# Side-chain recognition between a minibinder and an AMP-binding enzyme domain

The target was a bacterial AMP-binding enzyme C-terminal domain-containing protein.

Target sequence: MEVKDRLKDLIKSGGEWISSVDLENALMGHPKVKEAAVVAIPHPKWQERPLAVVVPRGEAPSPEELNAHLLQAGFAKWQLPDAYVFVAEIPRTSAGKFLKRALREQYKDYYGGA

Starting minibinder, 94 residues: HHHLSPEEEAEVKAENARIDKQIQALMEMLRKQMNKEEKETLMDFVYLGFKVVPTPDRLLKRRIFREFEEVQKKIPPKYKKDAQRLRELIGRRQ

Structure prediction before any mutation:
């Protein structure tokens, strides 16, 4: 993995890095996933943890199905998203990229409520 | 069980914070010595350990605990004392 202008795509969790882009690419390889955006959400124990926002292709897969898929793709258990949120569409910028800052703001308290 | 007073709750939070600092310090020391594969095993170990305690469903908790123990077996012999120390620290959290 190269680290260039990809700090915004890296999730620092427990002092180690998780690539949100690598998770997104792997998730989109699942037949039930149309689109996936992975964002870094604040976490009281881990600094940040990944949250996956998924647009299903037809029937939504279970989080267990997606975890198994990611493990088969070579991710370690600690790299898996702590949660999956299934949505009809992921917001985009005018340039057509995922609007991840909106997702981070929307879900910023998802892991740190206590 | 029990209903904690504000003072008791503050003491639990303070003790957990001290334990977490010790866990963090030990992890940082170990990561400096470890290769990439060893660090991934360490991260799995600590991550799974933190998941066991708050998991309320007993069948799921047992499954996570078995995974935690399987990952512990993958830790190189060189680091087994450190892994046991991490396990003890995680287990002391409330």
């Amino acid at each position: 993995m190269e680290v260039k202008d990809r700090l915004k795509d890296l999730i620092k969790s427990g002092g180690e890095w998780i690539s949100s882009v690598d998770l997104e690419n792997a998730l989109m390889g699942h037949p039930k996933v149309k689109e996936a955006a992975v964002v870094a959400i604040p976490h009281p124990k881990w600094q940040e943890r990944p949250l996956a926002v998924v647009v299903p292709r037809g029937e939504a897969p279970s989080p267990e199905e997606l975890n198994a898929h990611l493990l088969q793709a070579g991710f370690a258990k600690w790299q898996l998203p702590d949660a999956y949120v299934f949505v009809a569409e992921i917001p985009r910028t005018s340039a057509g990229k995922f609007l991840k800052r909106a997702l981070r703001e929307q879900y910023k308290d998802y892991y740190g409520g206590a | 069980h029990h209903h904690l007073s504000p003072e008791e709750e503050a003491e639990v939070k303070a003790e957990n914070a001290r334990i977490d600092k010790q866990i963090q310090a030990l992890m940082e020391m170990l990561r400096k010595q470890m290769n990439k594969e060893e660090k991934e095993t360490l991260m799995d170990f600590v991550y799974l350990g933190f998941k066991v305690v708050p998991t309320p469903d007993r069948l799921l908790k047992r499954r996570i605990f078995r995974e935690f123990e399987e990952v512990q077996k993958k830790i190189p012999p060189k680091y087994k004392k450190d892994a046991q120390r991490l396990r003890e620290l995680i287990g002391r959290r409330q």

All structures and binding effects described here were computed by a predictive model, and none was measured in the laboratory.

## The central face of helix 2

The sequence containing Asp44Ile/Phe50Arg was predicted to bind far more loosely than the starting design, which remained the template, the best design so far and the basis of each new mutant. Binder Asp44 had hydrogen-bonded to the backbone of target Lys77 and Trp78, while binder Phe50 had rested against target Lys45 and Trp46. The mutant could not be placed reliably on the target. Isoleucine cannot form side-chain hydrogen bonds, and arginine would bring positive charge toward a lysine, so either swap may have done the damage.

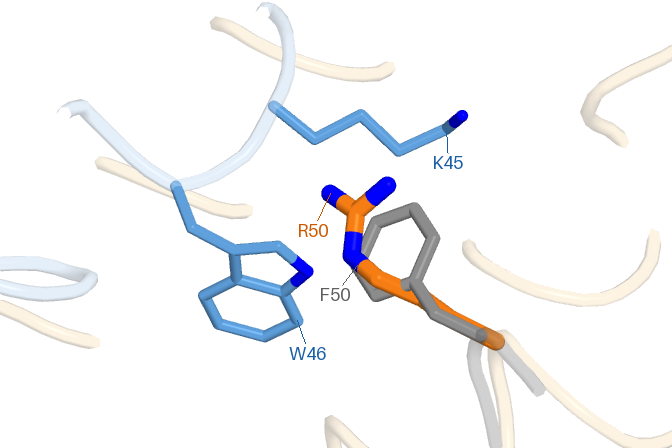
Phe50Arg laid onto the template's pose, with the old side chain in gray, the new one in orange, and target Lys45 and Trp46 in blue. Dashes in these pictures mark polar contacts in a single prediction; the text goes by what most predictions agree on, which may be fewer bonds.

The Met43Phe/Arg93Glu mutant, set against the template, was a much weaker binder in the model. Binder Met43 had fitted against target Gly14, Glu16 and Trp78, and binder Arg93, in a loop, had lain near the like charge of target Lys45. Reversing that charge might have eased a repulsion, yet no convincing complex emerged. A rigid ring may fit poorly where flexible methionine had sat, although the two swaps were not separated.

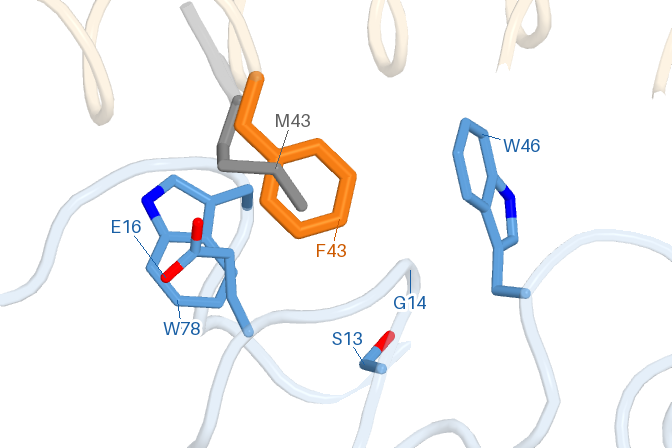
Met43Phe among target Ser13, Gly14, Glu16, Trp46 and Trp78.

## Around target Lys45

For Asp20Thr/Pro54Asp, the predicted effect on binding was favorable. Binder Pro54, on helix 2, had made no lasting contact with the target, whereas aspartate there formed a salt bridge with target Lys45. Binder Arg93 also came to lie against that lysine. Position 20, on helix 1, had no steady partner before or after. The new charge pair was thus the likelier cause, and both swaps entered the template.

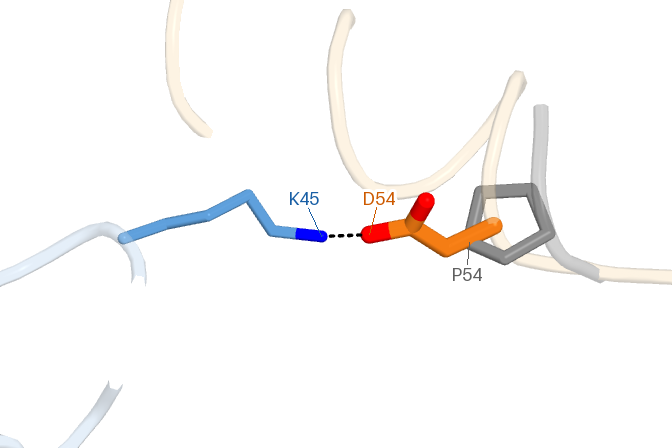
Pro54Asp beside target Lys45.

With Asp54Ser/Val71Ala, the computed affinity fell sharply. Serine removed the charge that had paired with target Lys45, and alanine shortened a helix 3 side chain that had only grazed target Lys77. Loss of the salt bridge was a plausible reason, but the model offered no dependable structure in which to check it.

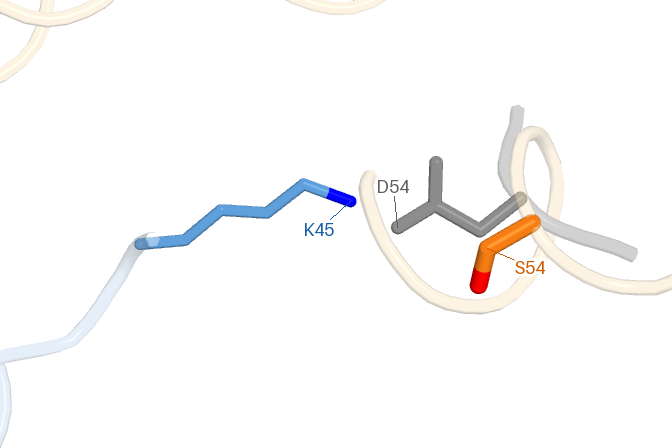
Asp54Ser beside target Lys45.

## The target's Lys77–Trp78 and Gly14–Glu16 segments

The sequence containing Glu40Lys/Asp44Ser bound more loosely in the prediction. On helix 2, binder Glu40 had brushed target Trp78, and Asp44 had held the backbone of target Lys77 and Trp78. Neither replacement kept a steady contact, and the binder settled in a different pose. Serine can form hydrogen bonds, but it may lack the reach and charge that suited aspartate to this stretch of helical backbone.

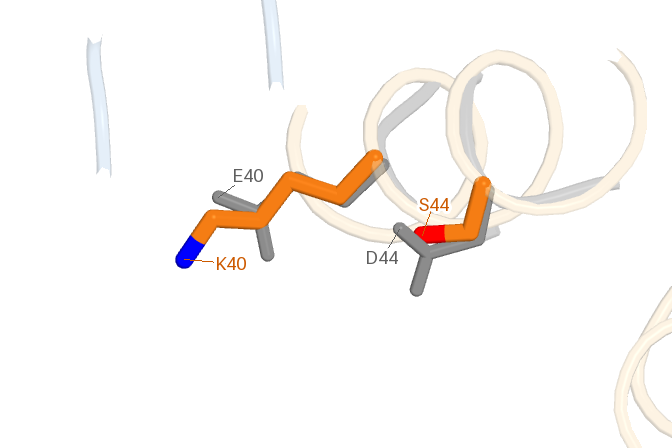
Glu40Lys/Asp44Ser, with the template laid onto the mutant's pose and no target residue near enough to be drawn.

Compared with the template, Arg31Asn/Glu67Gln was predicted to be a far weaker binder. From helix 1, binder Arg31 had hydrogen-bonded to the backbone of target Gly14, lain along Gly15 and Glu16, and formed a salt bridge with Glu16. Binder Glu67, on helix 3, had scarcely reached target Lys77. The mutant had no well-defined binding mode. Suspicion fell mainly on the short, neutral asparagine, which could supply neither the length nor the charge of arginine.

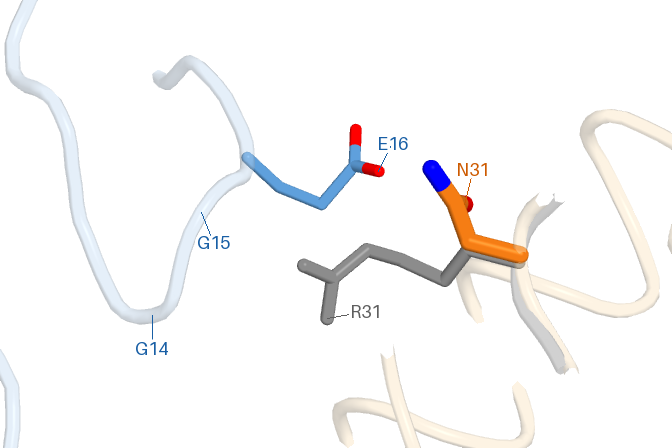
Arg31Asn laid onto the template's pose, near target Gly14, Gly15 and Glu16.

The computed verdict on Met43Tyr/Tyr47Arg was strongly unfavorable. Binder Tyr47, on helix 2, had nestled among target Trp46, Arg49, Lys77 and Trp78, sharing Trp78 with binder Met43. The model found no trustworthy arrangement for the mutant. Arginine at 47 would face positively charged neighbors, and tyrosine at 43 again put a ring in place of methionine, so either could have been responsible.

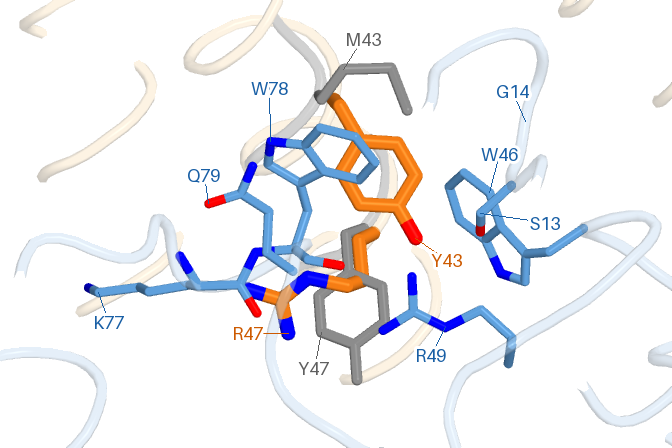
Met43Tyr/Tyr47Arg laid onto the template's pose, with target residues including Gly14, Trp46, Arg49, Lys77 and Trp78.

With Arg31Lys/Glu67Arg, the predicted affinity fell. Binder Lys31 kept the hydrogen bond to target Gly14 and the salt bridge with Glu16, but it no longer lay against Gly15, and binder Met43 lost its contact with target Gly14. Binder Arg67 gave up the faint contact with target Lys77, which it might be expected to repel. Lysine appeared to be a partial substitute for arginine at 31, though the charge reversal at 67 could also explain the loss.

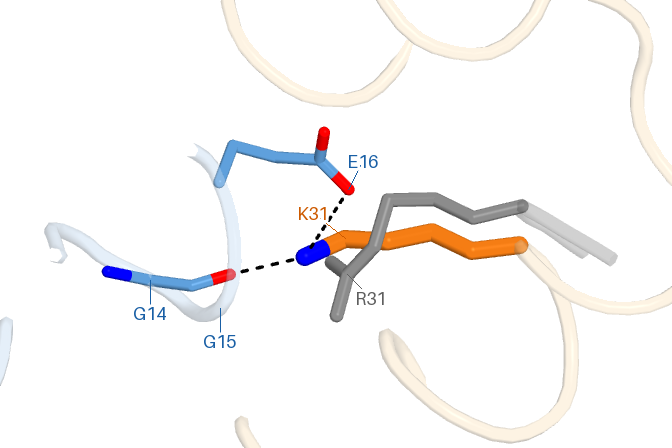
Arg31Lys near target Gly14, Gly15 and Glu16.

The sequence containing Tyr47Leu alone was modelled as binding far more loosely. The tyrosine ring had lain against target Trp46, Arg49, Lys77 and Trp78, and without it the binder could not be positioned with confidence. This single swap showed that hydrophobicity was not enough in the model. A flat aromatic ring probably suits the site because it can meet both tryptophan rings and cationic side chains in ways that branched leucine cannot.

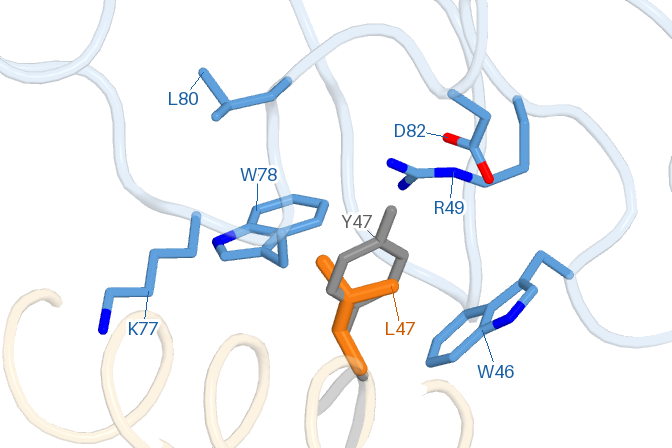
Tyr47Leu laid onto the template's pose, among target Trp46, Arg49, Lys77, Trp78, Leu80 and Asp82.

## Helix 1 and the surroundings of target Trp46

The Gln24Leu/Asp54Lys mutant was a weaker predicted binder than the template. Binder Gln24, on helix 1, had only skimmed target Lys45, and leucine there leaned on target Gly14. Binder Lys54 lost the salt bridge to target Lys45 and found no other steady partner. The new packing apparently did not make up for that loss, consistent with a preference for negative charge at 54.

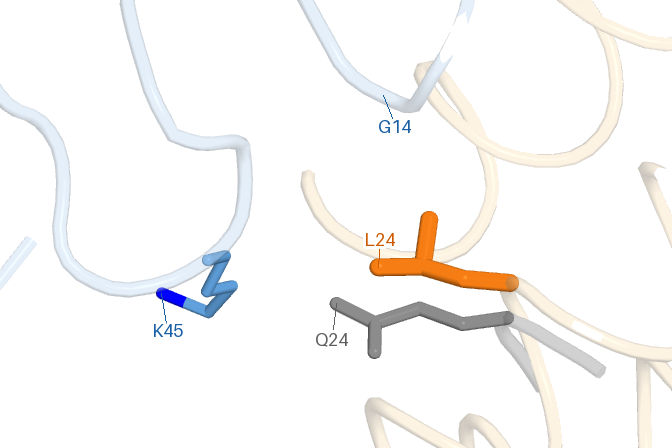
Gln24Leu with target Gly14 and Lys45.

For Gln24His/Val71Glu, the model's verdict on binding was strongly favorable. Binder His24 hydrogen-bonded to the backbone of target Lys45 and set its ring against target Trp46. Binder Glu71 had no steady contact of its own. Elsewhere, binder Thr20 now rested on target Lys45 and binder Glu67 formed a salt bridge with target Lys77, while binder Met43 drew away from target Gly14. Histidine's combination of a polar group and a flat ring offered the most direct explanation, although Glu71 may have helped indirectly. Both swaps were carried into the template.

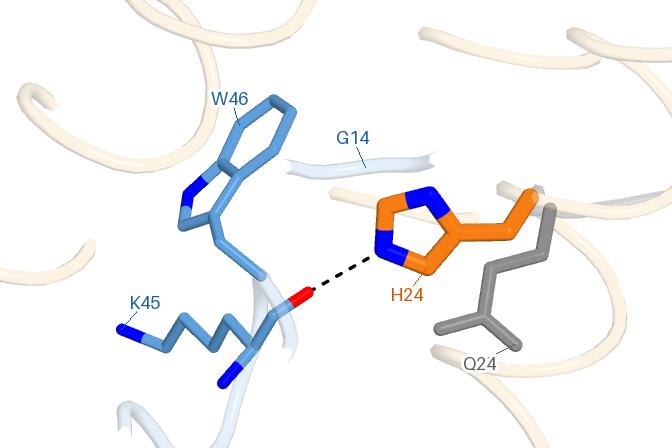
Gln24His with target Gly14, Lys45 and Trp46.

With Thr20Glu/Tyr47Trp, the expected affinity dropped. Binder Glu20 lay against target Lys45 as threonine had, without forming a salt bridge. Binder Trp47 retained contact with target Trp46, Lys77 and Trp78 but lost Arg49, and binder Glu40 ceased to rest on target Ala76. The larger ring seemed an imperfect fit for the tyrosine site, though the swap at 20 may have shared the cost.

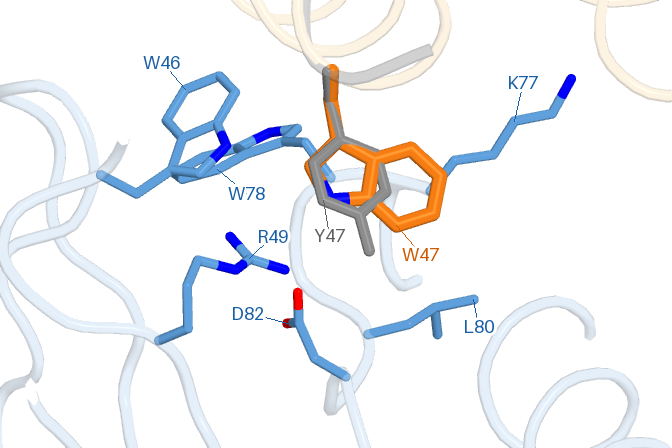
Tyr47Trp among target Trp46, Arg49, Lys77, Trp78, Leu80 and Asp82.

The sequence containing His24Lys/Arg31Lys was predicted to bind much more loosely. Binder Lys24 lost both the hydrogen bond to target Lys45 and the packing against target Trp46, and binder Thr20 also parted from that target lysine. Binder Lys31 again kept its polar links to target Gly14 and Glu16 while losing Gly15. The disruption centered on position 24, which suggested that a flexible cation was a poor replacement for histidine so close to a target lysine.

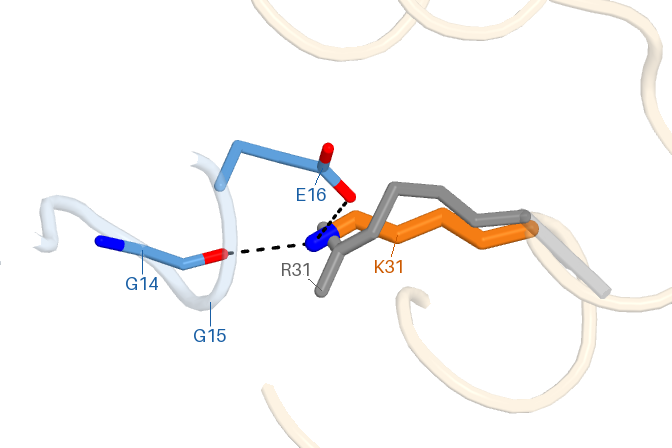
Arg31Lys, from the His24Lys/Arg31Lys mutant, near target Gly14, Gly15 and Glu16.

## Backbone contacts and the surroundings of target Trp78

Set against the template, Arg31Tyr/Asp44Leu was computed to be a far weaker binder. The swaps removed the binder arginine that had engaged target Gly14 and Glu16, and the aspartate that had engaged the backbone of target Lys77 and Trp78. No reliable complex was obtained. Neither replacement carries a charge, and extra nonpolar surface probably could not compensate at such polar sites.

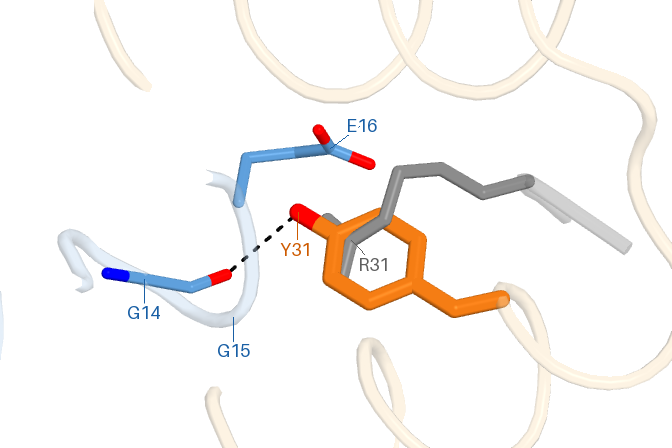
Arg31Tyr near target Gly14, Gly15 and Glu16.

For Glu40Thr, the predicted verdict was favorable. Binder Glu40 had rested on target Ala76, whereas threonine made only glancing contact with target Ala76 and Trp78. The gain belonged to this swap alone, but the contacts did not explain it. Thr40 joined the template.

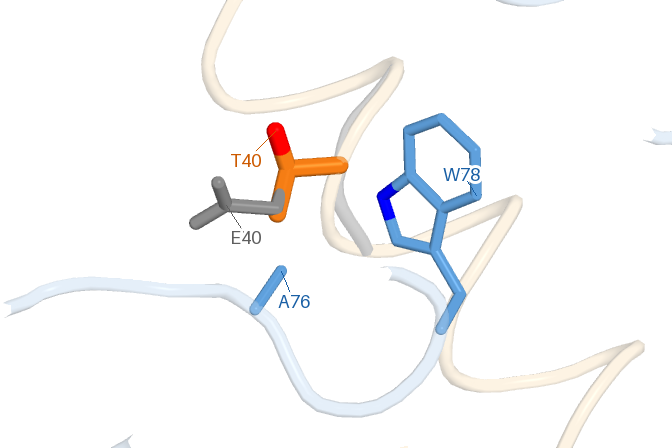
Glu40Thr beside target Ala76 and Trp78.

With Tyr47Gln/Phe50Val, the modelled affinity fell steeply. In the template, binder Tyr47 had sat among target Trp46, Arg49, Lys77 and Trp78 and hydrogen-bonded to target Asp82, while binder Phe50 had covered target Lys45 and Trp46. The mutant's position on the target was uncertain. Removing both rings probably stripped away much of the packing surface of helix 2, and the template was kept.

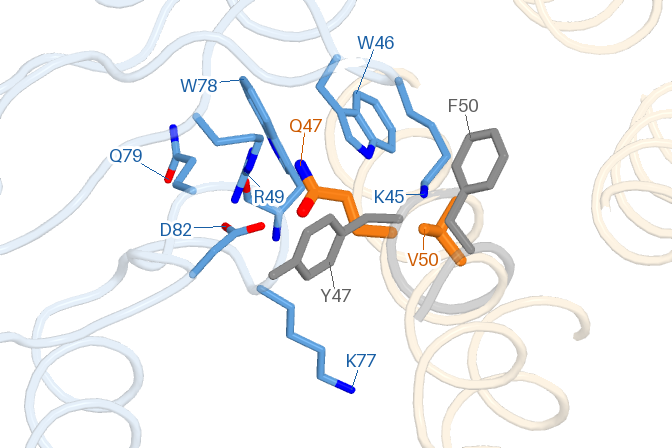
Tyr47Gln/Phe50Val laid onto the template's pose, with target residues including Lys45, Trp46, Arg49, Lys77, Trp78 and Asp82.

## The interface as a whole

The best design carried Asp20Thr/Gln24His/Glu40Thr/Pro54Asp/Val71Glu. It was predicted to bind far better than the starting design, and its interface was modelled with confidence.

Final sequence: HHHLSPEEEAEVKAENARITKQIHALMEMLRKQMNKEEKTTLMDFVYLGFKVVDTPDRLLKRRIFREFEEEQKKIPPKYKKDAQRLRELIGRRQ

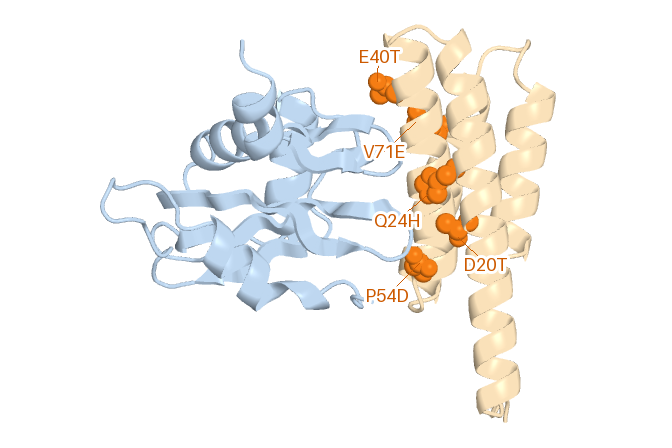
The whole final complex, with the target in pale blue, the binder in pale orange and the side chains that differ from the start as orange spheres.

The predictions favored an aromatic and hydrophobic center on helix 2. Binder Tyr47 lay between the target's tryptophans and cationic side chains and reached target Asp82, supported by binder Phe50 and a flexible Met43. Binder Met27, Val46 and Leu48 added packing but were never varied.

Around that center, the model preferred side chains able to hydrogen-bond to the target's backbone: histidine at binder position 24 for target Lys45, arginine at 31 for target Gly14, and aspartate at 44 for target Lys77 and Trp78. It also favored complementary charges, pairing binder Arg31, Asp54 and Glu67 with target Glu16, Lys45 and Lys77, respectively. Threonine was preferred to glutamate at 40, while Thr20 and Glu71 were retained without being tested alone.

The clearest swap to avoid was leucine for binder Tyr47. On the less direct evidence of paired swaps, the predictions also disfavored the other replacements tried at 47, aromatic rings at 43, loss of the ring at 50, replacement of Arg31, loss of the carboxylate at 44 or 54, and positive charge at 24, 54 or 67, near the target's lysines.